A binder for this site on the ATP-dependent RNA helicase RhlE of Gammaproteobacteria faces a mixed chemical surface. Aliphatic side chains from a helix, the neighboring strands and a loop form a nonpolar patch, bordered by polar and charged groups. The problem is to shield that patch from water without leaving the border groups short of hydrogen-bonding partners.

Target sequence: MRALILTPTRELAAQIGENVRDYSKYLNIRSLVVFGGVSINPQMMKLRGGVDVLVATPGRLLDLEHQNAVKLDQIGDSGTG

Starting design, a helical minibinder of 69 residues: DPVEHDLRELKKLRRRAAKFGGRYDRRLNRIEYLYRRAGDPKVSPREKRSYLRRGFMIAIGVDAEVVAQ

Predicted structure:
Amino acid sequence: MRALILTPTRELAAQIGENVRDYSKYLNIRSLVVFGGVSINPQMMKLRGGVDVLVATPGRLLDLEHQNAVKLDQIGDSGTG
Amino acid sequence: DPVEHDLRELKKLRRRAAKFGGRYDRRLNRIEYLYRRAGDPKVSPREKRSYLRRGFMIAIGVDAEVVAQ
Repeated sequence: MRALILTPTRELAAQIGENVRDYSKYLNIRSLVVFGGVSINPQMMKLRGGVDVLVATPGRLLDLEHQNAVKLDQIGDSGTG
Repeated sequence: DPVEHDLRELKKLRRRAAKFGGRYDRRLNRIEYLYRRAGDPKVSPREKRSYLRRGFMIAIGVDAEVVAQ
């Protein structure tokens, strides 16, 4: 995990995630967008497989940390949307 | 061409950021420098990927701030 981007809403998280994919098109960078209102299991499975950039809403991020799917002390950069 | 693609995406980001004055100019200029270094034919493929990835890390930060405004 190289970067975490926190954003307050699902809509912002989705938009930022699309932009991250566009910027990373040629860069073998794994990205994931997480927010509430969808199943947590697929998100946990993807995190266990390795993610370089995580775009998250705060509530779902805390859920994932509680499940030990992500460790916030391992993130090199973070930003807010 | 990966460098041409990234420079084109940077141009779009500059246009979206322009409505906030010069707030992002230092970072946008740094992204452009890194992408243009990646386009230097004297850099190795490893150095090129490093320049592109460094520019990417700054660009996603700027983009996230611009989107949230």

All structures are models, and the changes in binding estimated from them have not been tested by experiment. Each trial mutates the template, meaning the best design so far, and is compared with it. Target residues are identified as such; all others belong to the binder.

## Trial 1: I60V

I60, on helix 3, rests against target I5, V20 and V53. Shortening it to valine sharply decreases predicted affinity. The variant has no reliably modeled binding mode, but the missing methylene may be needed to fill this nonpolar patch.

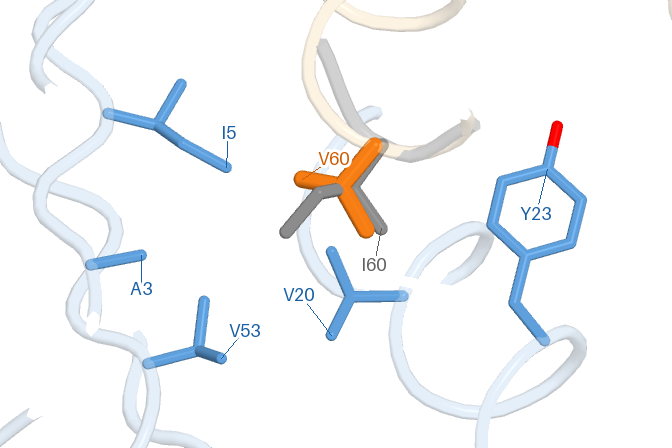
I60V near target I5, V20 and V53, with the old side chain in gray, the new one in orange and target residues in blue. Dashes in these pictures mark polar contacts in a single prediction; the text follows the consensus of the predictions, so the two can differ.

## Trial 2: V67H

Histidine replaces V67, which lies near the end of helix 3 against target Q15 and I16. Predicted affinity decreases greatly, and the binder cannot be placed with confidence. A bulkier, more polar ring plausibly fits poorly beside target I16.

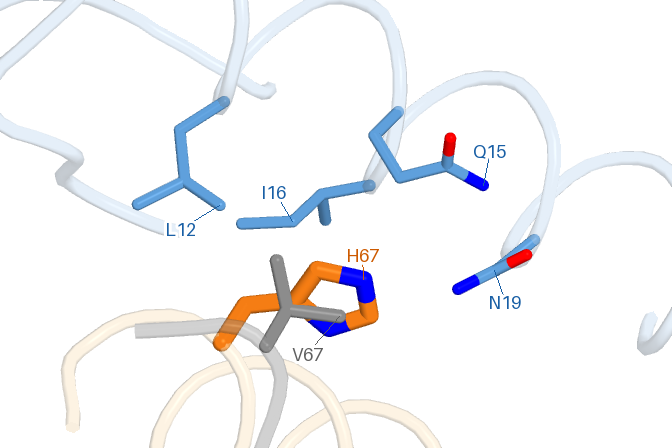
V67H with target L12, Q15, I16 and N19.

## Trial 3: L13F

L13, on helix 1, only grazes target Y23. Phenylalanine here brings a large decrease in predicted affinity. No dependable complex emerges, and so slight an original contact does not explain the loss, although the ring might disturb the binder's own packing.

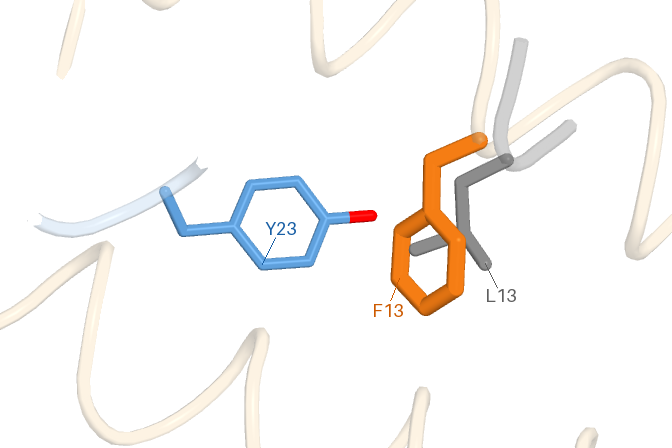
L13F beside target Y23.

## Trial 4: R53K

R53, on helix 3, leans on target L27. With lysine, predicted affinity is essentially unchanged, and the starting design remains the template. K53 meets target I29 instead, suggesting that either long, cationic side chain can lie along this loop.

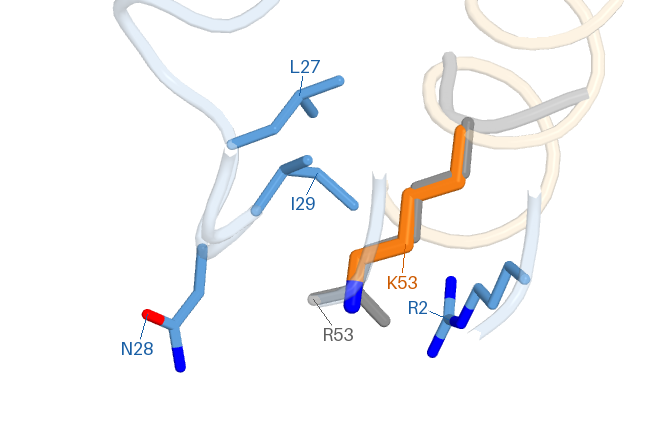
R53K with target R2, L27, N28 and I29.

## Trial 5: M57F

M57, on helix 3, contacts target R2. Mutation to phenylalanine greatly increases predicted affinity, and this variant becomes the template. F57 keeps target R2 and also reaches target A3, I29 and V53, while binder A64 gains contact with target I5. The broad, rigid ring probably covers nonpolar surface that methionine leaves exposed.

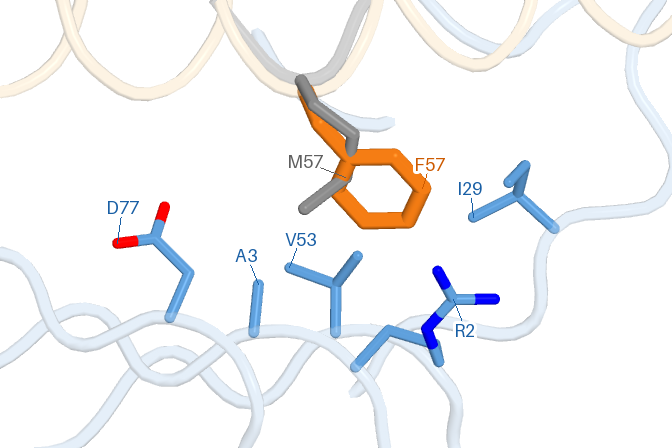
M57F among target R2, A3, I29 and V53.

## Trial 6: F56L

Leucine replaces F56, the helix 3 residue nestled among target V20, Y23, S24, L27, I29 and V53. Predicted affinity decreases steeply. L56 retains the other contacts but loses target V20 and V53, and binder I60 parts from target Y23. Leucine appears too short to span this pocket, despite being hydrophobic.

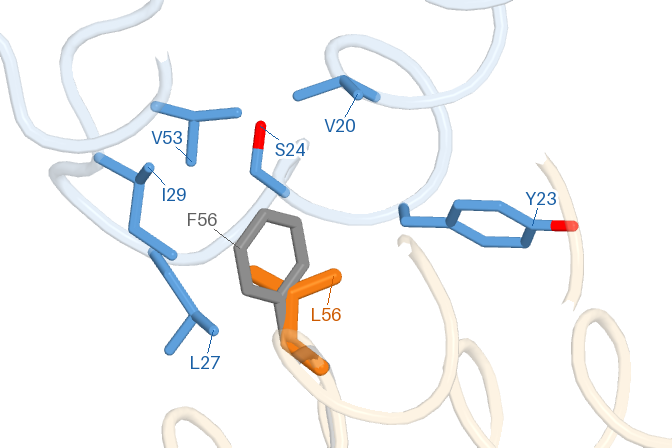
F56L with target V20, Y23, S24, L27, I29 and V53.

## Trial 7: E4A/L7F/F57Y

E4 and L7, on helix 1, make no persistent target contact, whereas F57 touches target R2, A3, I29 and V53. Together the mutations increase predicted affinity, and all three enter the template.

A4 and F7 also lack lasting contacts, and Y57 keeps target R2, A3 and V53. R53 now meets target I29 and hydrogen-bonds to the backbone of target L27, while A59 reaches target Y23. The gain may reflect a subtle reseating of helix 3, but it cannot be assigned to any one mutation.

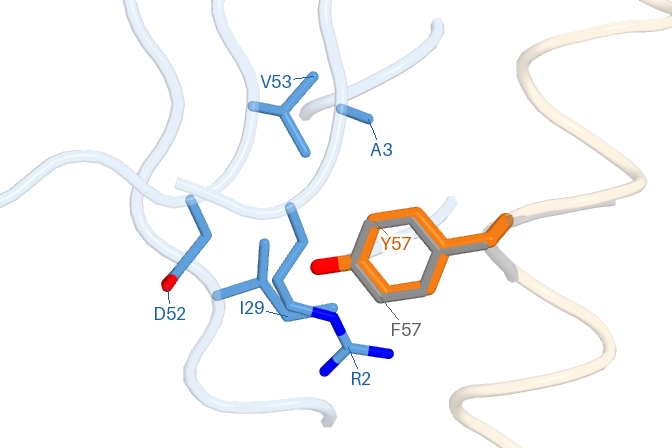
F57Y with target R2, A3, I29 and V53.

## Trial 8: D63T

D63, on helix 3, lies against target N19 and Y23 and hydrogen-bonds to them. Threonine causes a large decrease in predicted affinity. T63 keeps the bond to target Y23 but not to target N19, and A64 separates from target I5 and I16. A neutral, branched side chain seems unable to reproduce the anchoring that aspartate provides.

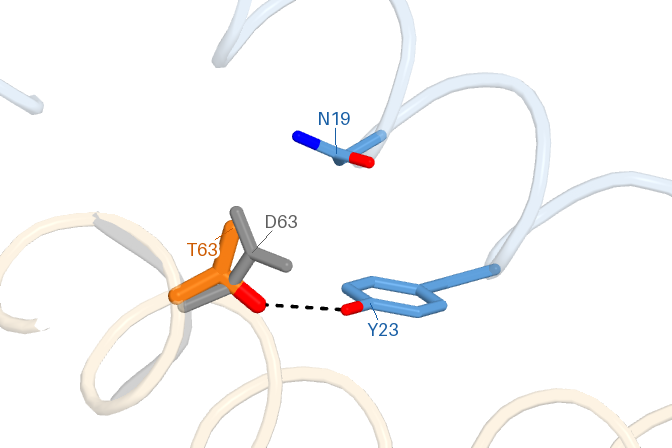
D63T beside target N19 and Y23.

## Trial 9: D63E

Glutamate lengthens D63, the partner of target N19 and Y23, while preserving its charge. Predicted affinity again decreases sharply. The hydrogen bonds survive, yet A64 loses target I16. Accommodating the extra methylene may displace this end of the helix at the expense of nearby packing.

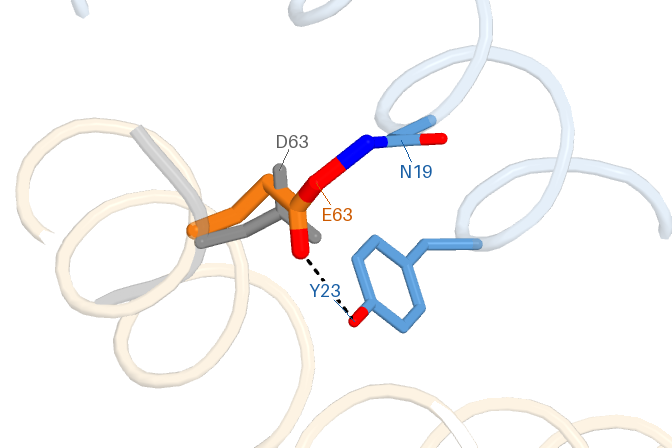
D63E beside target N19 and Y23.

## Trial 10: F56M/Y57N/A68S

On helix 3, F56 fills the pocket between target V20 and L27, Y57 covers target R2, A3 and V53, and A68 has no stable contact in the template. The combination greatly decreases predicted affinity and leaves the binding mode uncertain. Removal of neighboring aromatic rings from the nonpolar patch is a likely cause, though the individual effects are unresolved.

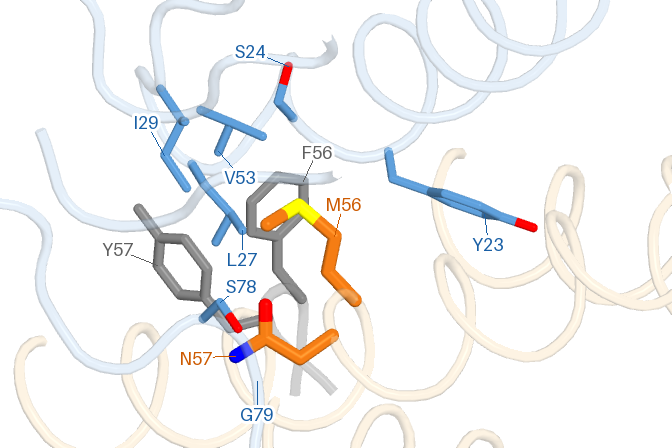
F56M/Y57N with target Y23, S24, L27, I29 and V53.

## Trial 11: E9M/R53Y/Y57L

E9, on helix 1, touches target Y23 and sits near the like charge of target D22. R53 engages target I29 and the backbone of target L27, and Y57 lies over target R2, A3 and V53. Mutating all three produces a steep decrease in predicted affinity, with no trustworthy model of the complex. Any relief of charge repulsion is apparently outweighed, perhaps by poorer packing along helix 3.

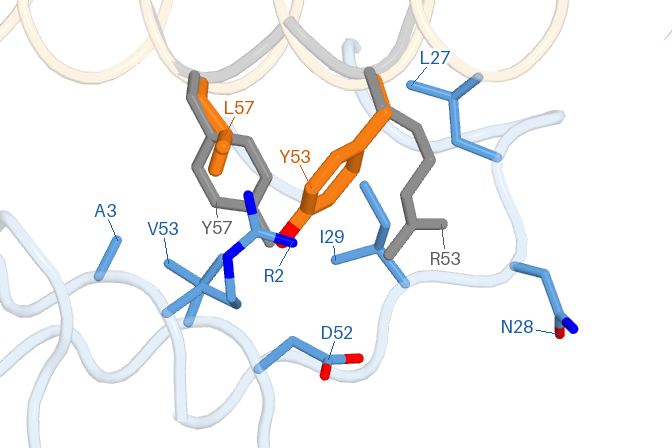
R53Y/Y57L superimposed on the template's pose, with target R2, A3, L27, I29 and V53.

## Trial 12: I60M

In the current template, I60 contacts target I5, V20, Y23 and V53. Predicted affinity decreases greatly with methionine. M60 loses target Y23, and A64 loses target I5 and I16. Taken with I60V, this suggests that the position depends on both the size and the branched shape of isoleucine.

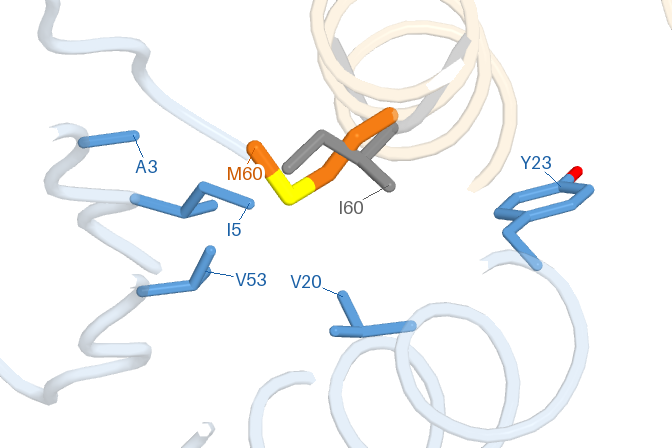
I60M among target I5, V20, Y23 and V53.

## Trial 13: D63H

Histidine takes the place of D63, which hydrogen-bonds to target N19 and Y23. The result is a large decrease in predicted affinity. H63 preserves those bonds and E9 is no longer close to target D22, but A64 leaves target I5 and I16. Every replacement of D63 separates A64 from target I16, so aspartate probably matters for spacing as well as hydrogen bonding.

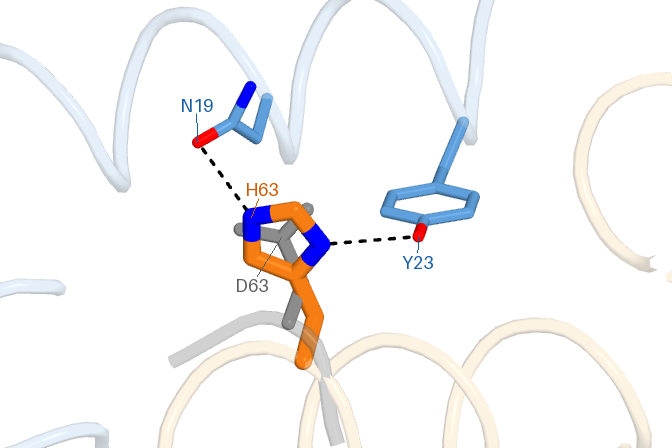
D63H beside target N19 and Y23.

## Trial 14: G22R/G61Y/V67A

G22 on helix 2 and G61 on helix 3 have no consistent target contacts, while V67 adjoins target Q15 and I16. Predicted affinity holds about level, and the mutations are not carried forward.

Y61 lies against target A3, I5 and D77 through G79, and hydrogen-bonds to the backbone of target L4, D77 and S78. R22 remains unengaged, A67 merely brushes target L12 and I16, and A59 loses target Y23. Gains around the tyrosine may offset losses elsewhere, although no variant separates them.

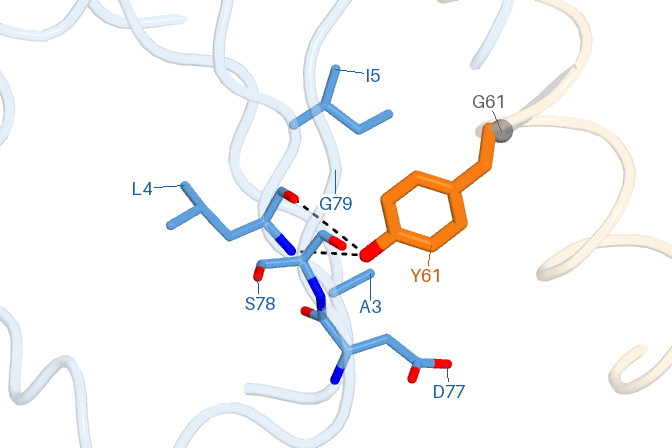
G61Y with target A3, L4, I5, D77, S78 and G79.

## Trial 15: H5N/A64L/V67I

H5, on helix 1, hydrogen-bonds to the backbone of target D22 and touches target K25 and Y26. On helix 3, A64 meets target I5 and I16, and V67 meets target Q15 and I16. Predicted affinity decreases sharply for the triple mutant.

N5 keeps the backbone bond but loses target K25, L64 adds target T80 and G81, and I67 makes only glancing contacts. E9 now touches target D22 and R16 bonds to target Y23, but I60 loses target I5 and V53. Added bulk near the helix end may lever I60 away from the strands, though H5N could also contribute.

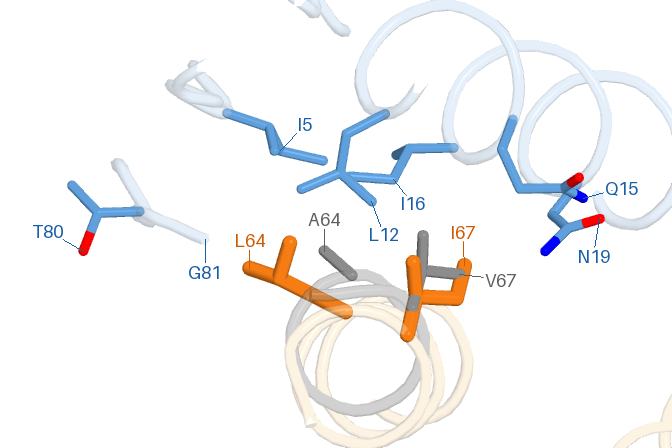
A64L/V67I with target I5, Q15, I16, T80 and G81.

## Trial 16: A59I

A59, on helix 3, presents its methyl group to target Y23. Isoleucine increases predicted affinity and is adopted into the template. I59 contacts the same tyrosine, while R53 gives up its bond to the backbone of target L27. The larger aliphatic side chain probably covers the aromatic ring more fully, outweighing that loss.

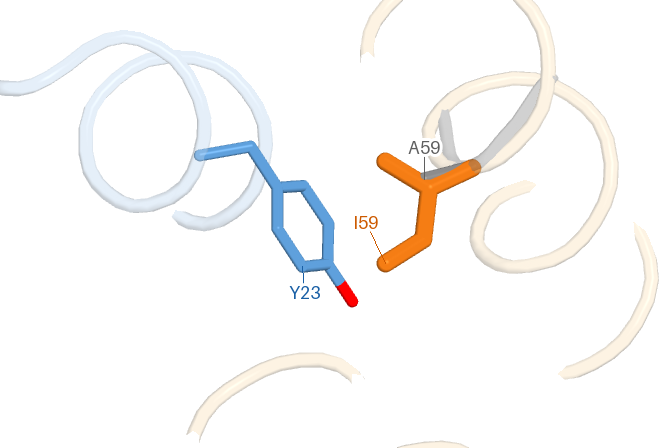
A59I beside target Y23.

## Trial 17: F56D

Aspartate replaces F56 amid target V20, Y23, S24, L27, I29 and V53. A large decrease in predicted affinity follows, and modeling finds no convincing bound arrangement. As with leucine, the pocket would presumably be underfilled, here with the added cost of burying a charge.

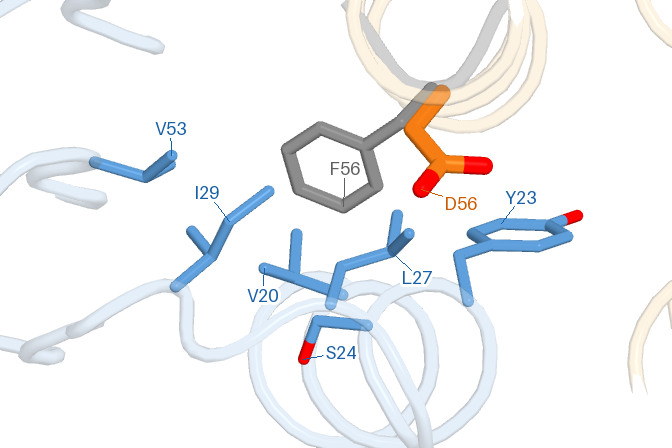
F56D superimposed on the template's pose, with target V20, Y23, L27, I29 and V53.

## Trial 18: Y57F

This mutation removes the hydroxyl from Y57, which contacts target R2, A3 and V53. Predicted affinity scarcely changes, so the template keeps tyrosine. F57 trades target V53 for target I29, and R53 approaches the like charge of target R2. The ring appears to be what matters, which makes the hydroxyl a doubtful source of the gain in trial 7.

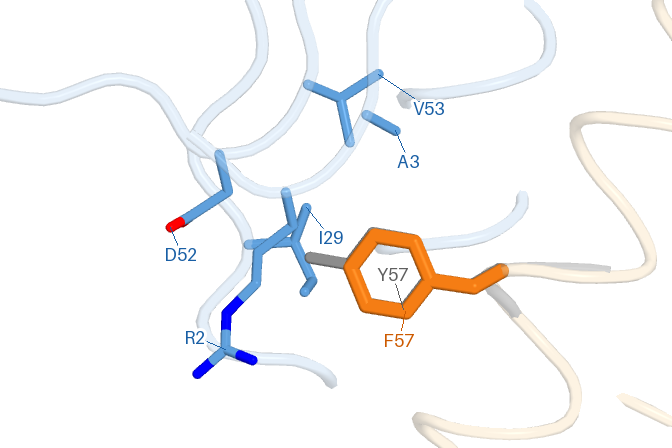
Y57F with target R2, A3, I29 and V53.

## Trial 19: P2G

P2, at the start of helix 1, rests on target Y26. Glycine leaves predicted affinity about the same, and the template is retained. G2 only skims that tyrosine, suggesting that this peripheral contact contributes little.

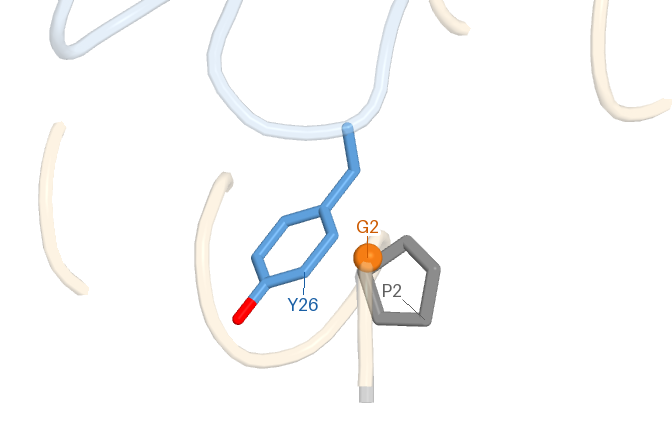
P2G beside target Y26.

## The resulting design

The best design overall is the variant from trial 16. It carries E4A/L7F/M57Y/A59I relative to the start, and its predicted affinity is far higher, with a confidently modeled interface.

Final sequence: DPVAHDFRELKKLRRRAAKFGGRYDRRLNRIEYLYRRAGDPKVSPREKRSYLRRGFYIIIGVDAEVVAQ

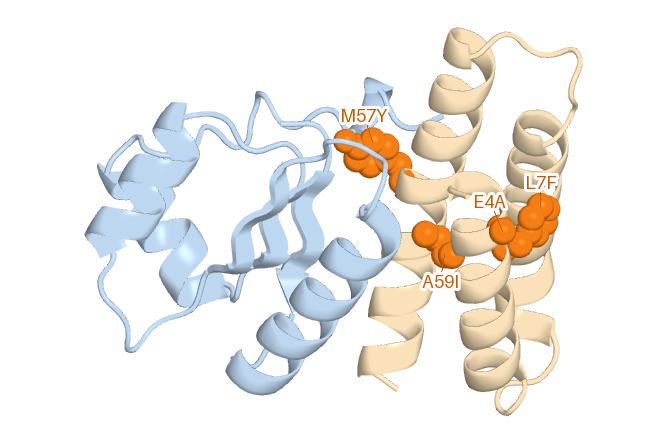
The whole final complex, with the target in pale blue, the binder in pale orange and side chains that differ from the start as orange spheres.

## What the predictions favor

The predictions favor a closely fitted hydrophobic face on helix 3. F56 spans the pocket from target L27 to target V20 and V53, and I60 fits against target I5, V20, Y23 and V53. Position 57 prefers an aromatic ring, either phenylalanine or tyrosine, over target R2 and A3, and position 59 prefers isoleucine to alanine against target Y23. At the polar border, aspartate at 63 bonds to target N19 and Y23 while allowing A64 and V67 to sit against target I16. Helix 1 adds edge contacts through H5 and E9, and there is latitude for glycine at 2 or lysine at 53.

The models disfavor smaller or charged residues at 56, even conservative changes at 60 and 63, phenylalanine at 13 and histidine at 67. Added bulk at 64 and loss of the ring at 57 also look unfavorable, although the leucine and asparagine variants there occur only alongside other mutations. Extra contacts appear most useful when they leave F56, I60 and D63 seated and A64 close to the target.